Interviewer: How does an antibody grip a patch where greasy methionines lie among positively charged arginines and lysines? That is the problem posed by this HPr family phosphocarrier protein from Eubacteriales.

The target sequence is: MKQLEFTIVDPLGIHARPAGQLCKAVGTMGSAVKLAAGEKEVDARRIMSVMGLGIKGGATVRFTLEGESEEADAEKLAATLQEIGLV

The starting antibody Fv is: VH: QVQLVQSGAEVKKPGASVKVSCKAFGYTFTDYYIHWVRQAPGQGLEWVGWIDPEDGDTKYAQKFQGRVTMTRDTSISTAYMELSRLRSDDTAVYYCARQEVYGEYLYLDVWGQGTMVTVSS VL: DIQMTQSPSSVSASVGDRVTIACRASQDVGGSLNWYQQRPGKAPQLLIYAADNLESGVPSRFSGSGSGTDFTLTINSLQPEDFATYYCQQMEFPPFTFGGGTKLEIK

The two are predicted to dock like this:
């Protein structure tokens, strides 16, 4: 199990476009990926669940990765978040 | 061939609850989000919320939070919307609609025929 | 919440006319703007998704344009079946709000 914490720098938070890009990338991973904001945790493959968290700019979020490829997937996830401008 | 068929009209008194059903045909029910949208007589469209039929996750417009519950029964490909503590201004046609995707863009491609809910004393 | 403002609220036109309907979002929604047609007594039907993509089966006299906050639906050479109410909807930021509608009436 691998956990990563990020602060969201996009001033609009996680809206449809970055959520879609994130979910597409997570969908290519072998790991199970969860995204948490506060006490709510959702499957990061599900775009509406991700948007339903209501994550705003400046929020701290946590990803949890679990699987045989979790280390490589964590690196890919961090790179993806920077590329789409969420972090 | 893709179709959403809703339950029939309902007449309710203030304070009651109503549960509207939306049965999906011609596609894999759990592959698509279902949205609920209402329209008061002579008025525009108002988004109520969505449900993910795969895991039952939901999001509601804040106006309905605490009064609306969306559920589904995947064994019969049916989504439900229940609205409680009804008031006269809940009188509306309630629609279900299927969410489709084009890249990162979302839209409602198939709509049910609507269910009239009338709340009167 | 994103406020969607449609103009005009109603328009009277004749068969064969060209009609333009505007939709303005209170903040940038990129291309996440859909158009629906609602005939009297019927459910809404999708016309255009993602600002400018025609849904399958929609006549080519319909077109959409715009990006960001300002969007337009155009109907060239109106037909009798086009007399309906038209709604825009943004689907970038929940709640996924609709415009107030534009009623297109026969003149």
């Amino acid at each position: 199990m691998k956990q990563l914490e990020f602060t969201i720098v996009d001033p609009l938070g996680i809206h449809a476009r970055p959520a879609g890009q994130l979910c597409k990338a997570v969908g290519t991973m072998g790991s199970a990926v969860k995204l948490a904001a506060g006490e709510k945790e959702v499957d990061a493959r599900r775009i509406m669940s991700v948007m339903g968290l209501g994550i705003k700019g400046g929020a701290t979020v946590r990803f949890t990765l679990e699987g045989e490829s979790e280390e490589a997937d964590a690196e890919k996830l961090a790179a993806t978040l920077q590329e789409i401008g969420l972090v | 061939q893709v179709q959403l068929v809703q339950s029939g009209a309902e007449v309710k008194k203030p304070g009651a609850s109503v549960k509207v059903s939306c049965k999906a045909f011609g596609y894999t029910f759990t592959d698509y989000y279902i949205h609920w949208v209402r329209q008061a007589p002579g008025q525009g469209l108002e988004w109520v919320g969505w449900i993910d039929p795969e895991d039952g996750d939901t999001k509601y417009a804040q106006k309905f939070q605490g009064r609306v519950t969306m559920t589904r029964d995947t064994s019969i490909s049916t989504a439900y919307m229940e609205l409680s503590r009804l008031r006269s201004d809940d009188t509306a046609v309630y629609y279900c609609a299927r969410q489709e995707v084009y890249g990162e863009y979302l839209y409602l491609d198939v709509w049910g025929q609507g269910t009239m809910v009338t709340v009167s004393s | 919440d994103i406020q969607m403002t449609q103009s005009p609220s109603s328009v009277s036109a004749s068969v064969g006319d060209r009609v333009t309907i505007a939709c303005r979002a209170s903040q940038d929604v990129g291309g996440s703007l859909n158009w629906y047609q609602q005939r009297p007594g019927k459910a809404p039907q999708l016309l255009i998704y993602a600002a400018d993509n025609l849904e399958s089966g929609v006549p080519s006299r319909f077109s959409g344009s715009g990006s960001g906050t300002d969007f337009t639906l155009t109907i060239n050479s109106l037909q009798p079946e086009d007399f309906a109410t038209y709604y825009c909807q943004q689907m970038e930021f929940p709640p996924f709000t609709f415009g107030g509608g534009t009623k297109l009436e026969i003149k």

Designer: It has to cover the nonpolar side chains while leaving the charges with partners or water. Every structure and outcome here is a model's prediction, not a measurement. Numbering is sequential along each chain, binder residues are marked heavy or light, and the parent is the best design so far.

Interviewer: Can you tell me whether heavy Y33L/heavy D55P/light G30A damages the interface?

Designer: Yes, predicted binding suffers badly. Heavy Tyr33, in CDR-H1, lies against target Ile47 and Met48 and hydrogen-bonds to their backbone, which a leucine side chain cannot do. The other two positions only graze the target. The mutant has no reliable pose, so the cause stays uncertain.

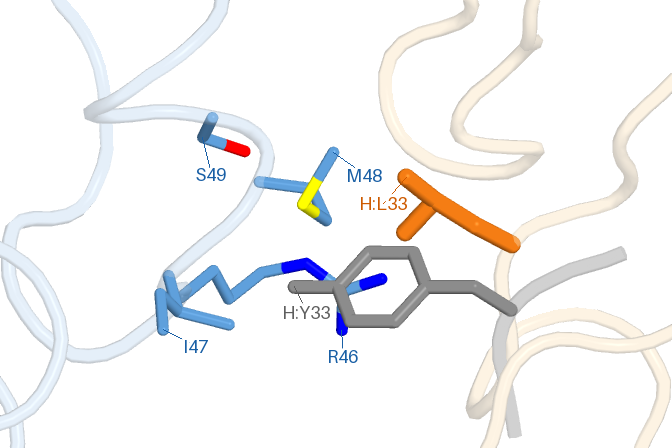
Heavy Y33L near target Arg46, Ile47, Met48 and Ser49, with the old side chain gray, the new one orange and target residues blue. Each close-up shows one of several predicted models, with close polar atoms joined by dashes; a bond that most other predictions lack is treated as absent in the text.

Interviewer: Would heavy Y33E/heavy W50T/light G30Q be expected to raise or lower binding?

Designer: Lower it sharply, by prediction. Heavy Tyr33 and heavy Trp50, in CDR-H2, both press on target Met48. No dependable structure emerges, but trading two rings for smaller polar groups plausibly leaves that methionine poorly covered.

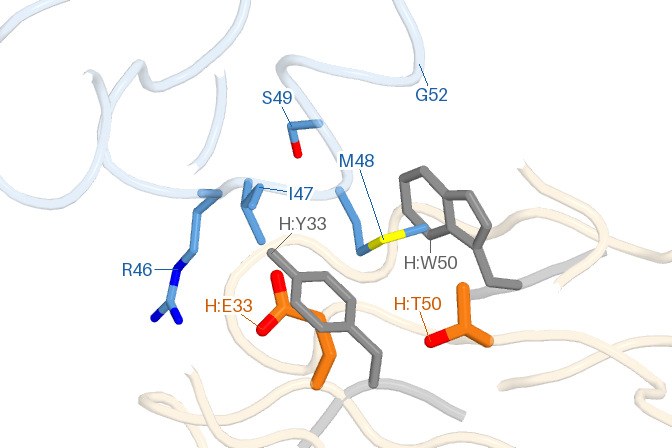
Heavy Y33E/W50T near target Arg46, Ile47, Met48, Ser49 and Gly52.

Interviewer: Gain, loss or no change from heavy D52W/E54V/D57Y?

Designer: A large predicted loss. In the parent's CDR-H2, heavy Asp52 and Glu54 form salt bridges with target Arg46, while heavy Asp57 pairs with target Lys40 and hydrogen-bonds to target Ser49. The mutant's placement is unresolved, and either lost charge or added bulk could be responsible.

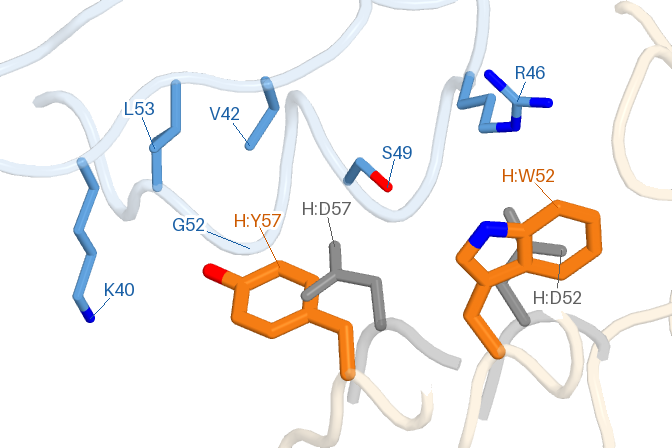
Heavy D52W/D57Y near target Lys40, Arg46 and Ser49.

Interviewer: Does heavy Y33W/light G31E/light F96V bind more tightly than the parent?

Designer: No, computed binding is weaker, with no settled pose. Light Phe96, in CDR-L3, covers target Met48 and Met51, and valine may fall short of them. Tryptophan also lacks the hydroxyl of heavy Tyr33, while light Gly31 has only a glancing contact with target Arg17 to lose.

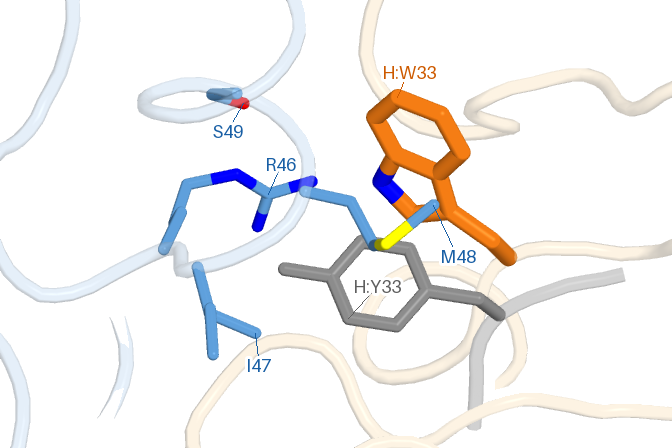
Heavy Y33W near target Arg46, Ile47, Met48 and Ser49.

Interviewer: Does heavy Y33Q/heavy Q99F/light E92V harm the interface?

Designer: Yes, binding is expected to suffer. Light Glu92 hydrogen-bonds to target His15 and the backbone of target Ala16 and Arg17, and pairs with that arginine's charge. Valine's side chain can do none of this. Both heavy replacements alter neighbours of target Met48 too, and without a trustworthy pose I cannot divide the blame.

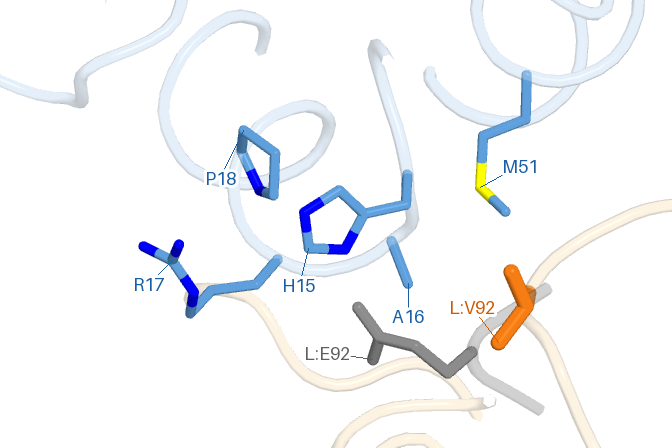
Light E92V near target His15, Ala16 and Arg17.

Interviewer: Should heavy Y33N/heavy T58G/light G30D raise or lower binding?

Designer: Lower it greatly, the model suggests, leaving the pose uncertain. Heavy Thr58 only brushes target Lys40, as light Gly30 does target Arg17. Asparagine may be too short to reproduce the contacts of heavy Tyr33, and the new glycine could loosen CDR-H2.

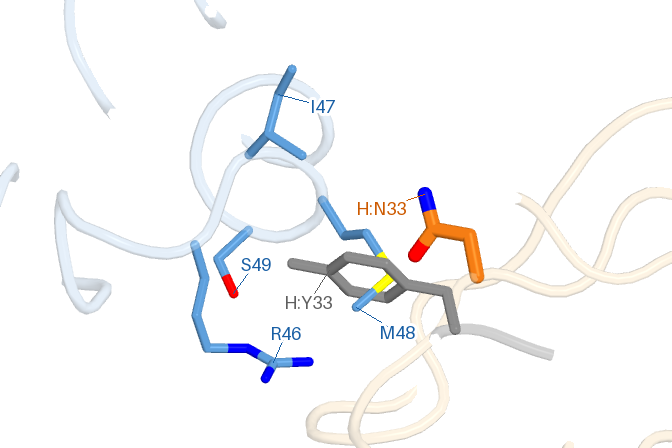
Heavy Y33N near target Arg46, Ile47, Met48 and Ser49.

Interviewer: Gain, loss or no change from heavy Y33R/heavy D55G/light E92D?

Designer: A steep computed loss, with no convincing pose. Aspartate keeps the charge of light Glu92 but is one carbon shorter, perhaps too short for the hydrogen bonds around target His15. Arginine in place of heavy Tyr33 also brings positive charge near target Arg46.

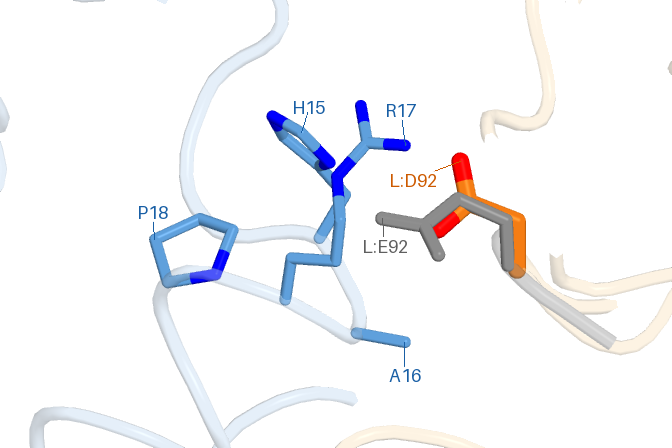
Light E92D, laid onto the parent's pose, near target His15, Ala16, Arg17 and Pro18.

Interviewer: Is heavy Y33D/heavy E54K/light P94R a tighter binder than the parent?

Designer: No, it is predicted to be far weaker. Besides losing the tyrosine, it reverses a charge paired with target Arg46 and puts arginine where light Pro94 meets target Met51. Repulsion from this basic surface is plausible, though no firm structure confirms it.

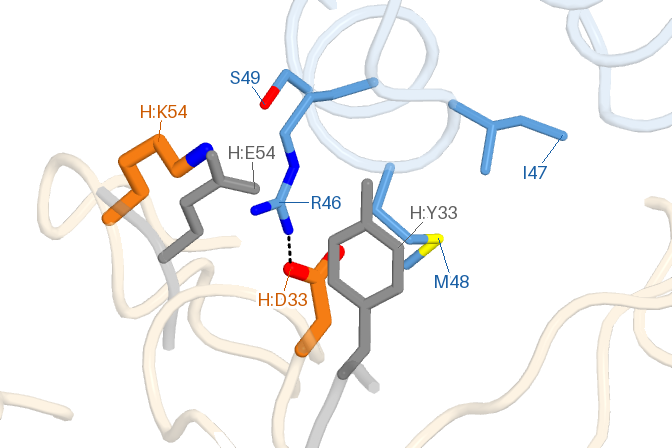
Heavy Y33D/E54K near target Arg46, Ile47, Met48 and Ser49.

Interviewer: Does heavy K59T alone damage the interface?

Designer: Yes, modelled binding suffers, so the starting design remains the parent. Heavy Lys59, in CDR-H2, rests against target Gly52. Short, branched threonine may not span that gap, although the mutant cannot be placed reliably.

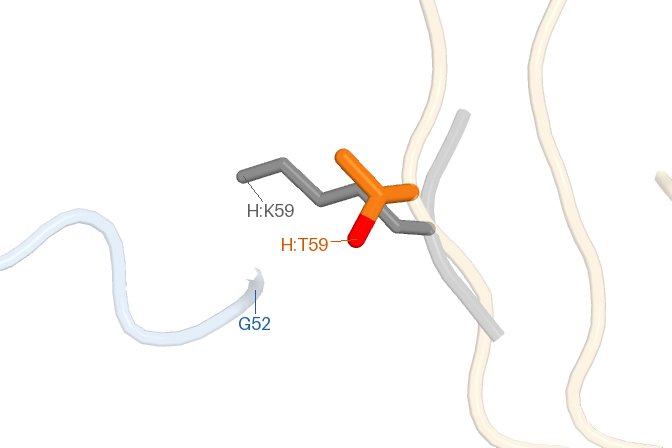
Heavy K59T near target Gly52.

Interviewer: Would you expect heavy Y33D/light G31Y/light P94M to raise or lower binding?

Designer: Raise it, by prediction, and this mutant becomes the parent. Light Met94 reaches target Met48, Met51 and Gly52, whereas proline meets only Met51. Light Tyr31 finds no lasting contact, heavy Asp33 gives up the tyrosine's hydrogen bonds, and heavy Asp57 loses its bond to target Ser49. I infer that better nonpolar packing outweighs those losses, so heavy Tyr33 is not indispensable.

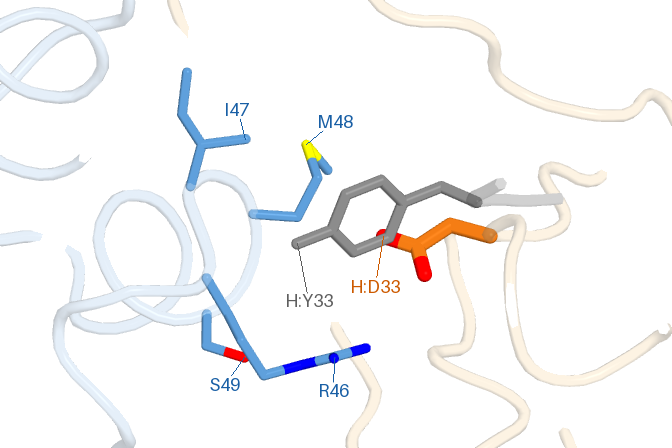
Heavy Y33D near target Arg46, Ile47, Met48 and Ser49.

Interviewer: Gain, loss or no change from heavy D33Y/E54W/D57H?

Designer: A predicted gain, and all three are carried forward. The returning heavy Tyr33 hydrogen-bonds along the target backbone from Arg46 to Ser49. Heavy Trp54 trades a salt bridge for packing against target Arg46, whose flat charged group suits an aromatic neighbour. Heavy Thr30 and Val101 also engage that arginine, and heavy Asp52 gains a bond to target Ser49. Together these seem to outweigh the salt bridge to target Lys40, which heavy His57 does not keep.

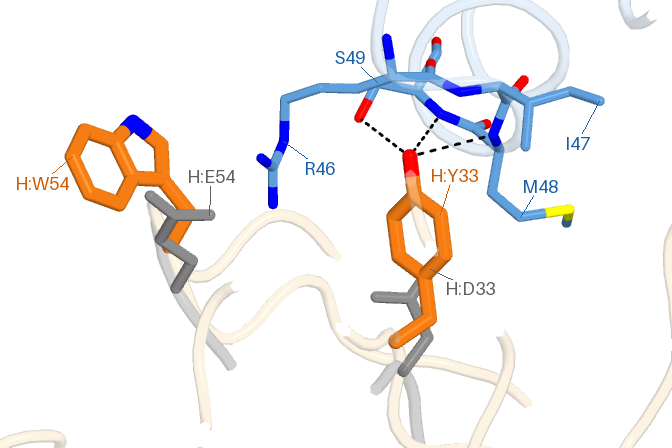
Heavy D33Y/E54W near target Arg46, Ile47, Met48 and Ser49.

Interviewer: Does heavy Y33S/D52Y/L106W bind more tightly than this new parent?

Designer: No, expected binding is much weaker, and the pose is unclear. Heavy Leu106, in CDR-H3, nestles among target Ala16, Ile47, Met48 and Met51, where tryptophan may not fit. The mutant also removes the ring of heavy Tyr33 and the salt bridge from heavy Asp52 to target Arg46.

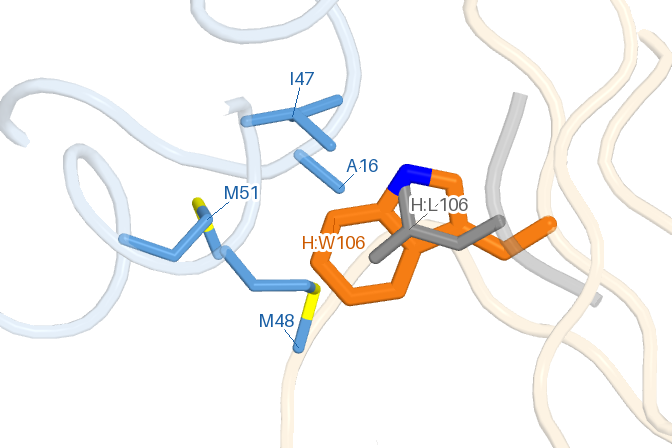
Heavy L106W near target Ala16, Ile47, Met48 and Met51.

Interviewer: Can you say whether heavy W50S/heavy L106V/light E92D hurts the interface?

Designer: Yes, severely, in the prediction. All three side chains shrink: two that touch target Met48, and the acid that bonds to target His15. With no secure pose, I can only infer gaps in the packing and overstretched hydrogen bonds.

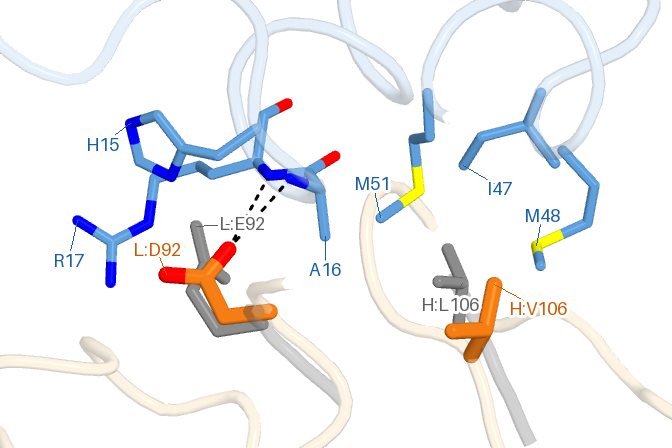
Heavy L106V/light E92D near target His15, Ala16, Arg17, Ile47, Met48 and Met51.

Interviewer: Would heavy K59Y/heavy L106I/light M94R raise or lower binding?

Designer: Lower it a great deal, as modelled, with no clear placement. Arginine puts charge where light Met94 touches target Met51, and isoleucine branches earlier than heavy Leu106, which may spoil its fit. Replacing heavy Lys59 removes a like charge near target Lys40, but also the lysine's hydrogen bond to the backbone of target Gly52.

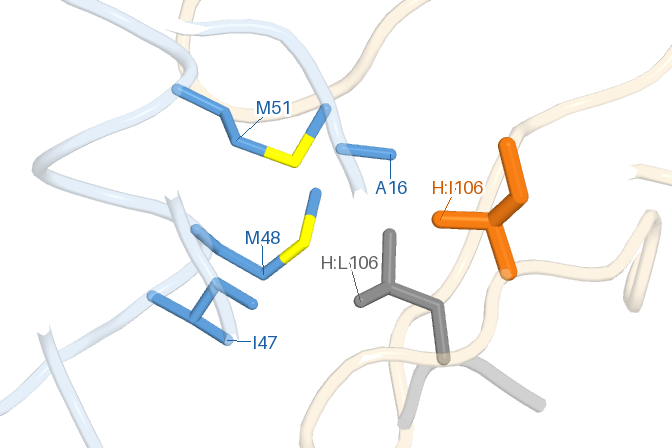
Heavy L106I near target Ala16, Ile47, Met48 and Met51.

Interviewer: Gain, loss or no change from heavy Y33A/heavy V101I/light Y31F?

Designer: A computed loss, so the parent stands. Heavy Ala33 loses the tyrosine's hydrogen bonds, and heavy Ile101 lacks valine's backbone bond to target Ile47. Light Tyr31 leans on target Arg17 in this parent, but phenylalanine does not hold that contact. Heavy Tyr102 also lets go of target Arg45 and Arg46, and heavy Glu104 loses its salt bridge to target Lys24, suggesting that CDR-H3 shifts.

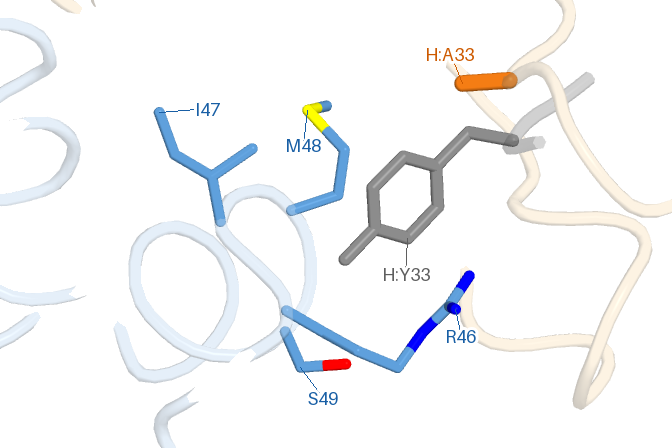
Heavy Y33A near target Arg46, Ile47, Met48 and Ser49.

Interviewer: Does light G30Y bind more tightly than the parent?

Designer: Yes, it is predicted to, and the replacement is kept. Light Gly30, in CDR-L1, has no stable contact, whereas tyrosine lies against target His15 and Arg17. This single replacement earns the credit, probably because its ring covers surface that glycine cannot reach.

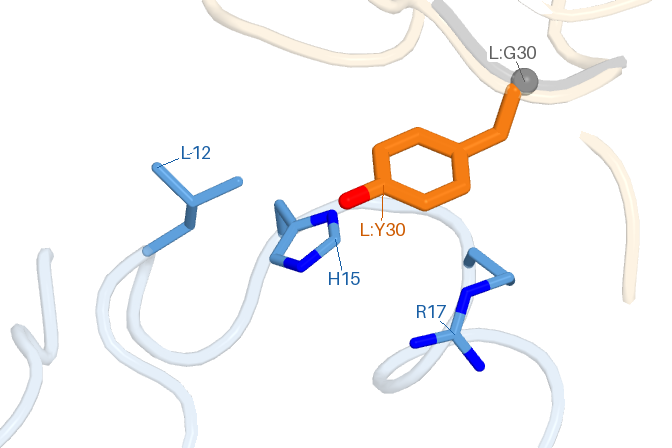
Light G30Y near target Leu12, His15 and Arg17.

Interviewer: Which design ranks highest overall?

Designer: The one carrying heavy E54W/D57H and light G30Y/G31Y/P94M. Its predicted binding is far better than the starting design's, and its interface is modelled with confidence.

Its sequence is: VH: QVQLVQSGAEVKKPGASVKVSCKAFGYTFTDYYIHWVRQAPGQGLEWVGWIDPWDGHTKYAQKFQGRVTMTRDTSISTAYMELSRLRSDDTAVYYCARQEVYGEYLYLDVWGQGTMVTVSS VL: DIQMTQSPSSVSASVGDRVTIACRASQDVYYSLNWYQQRPGKAPQLLIYAADNLESGVPSRFSGSGSGTDFTLTINSLQPEDFATYYCQQMEFMPFTFGGGTKLEIK

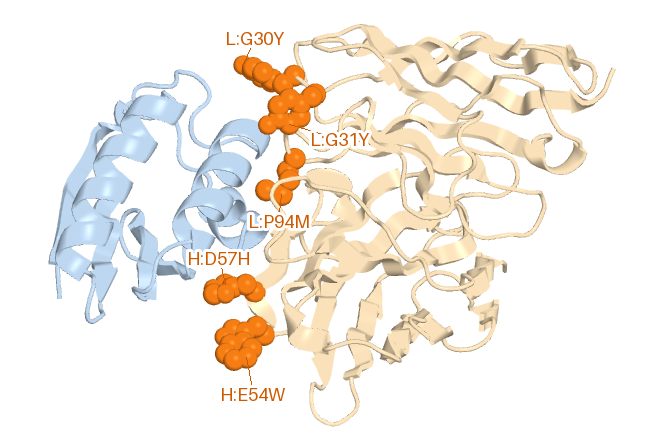
The whole final complex, with the target pale blue, the binder pale orange and side chains that differ from the start as orange spheres.

Interviewer: So what does this target want from a binder?

Designer: The predictions favor a nonpolar cradle for target Met48 and Met51, built from heavy Trp50 and Leu106 and light Met94 and Phe96. Around target Arg46, they favor heavy Tyr33 for backbone hydrogen bonds, heavy Asp52 for charge and heavy Trp54 for an aromatic face. Around target His15 and Arg17, they favor the long acid of light Glu92 and the ring of light Tyr30. Beside target Gly52, heavy Lys59 is preferred to threonine.

They disfavor shrinking the cradle's rings, reshaping heavy Leu106, shortening light Glu92, or adding positive charge near target Arg46 or Met51. Only light G30Y and heavy K59T are assessed alone, so the other preferences are inferences from contacts and grouped replacements.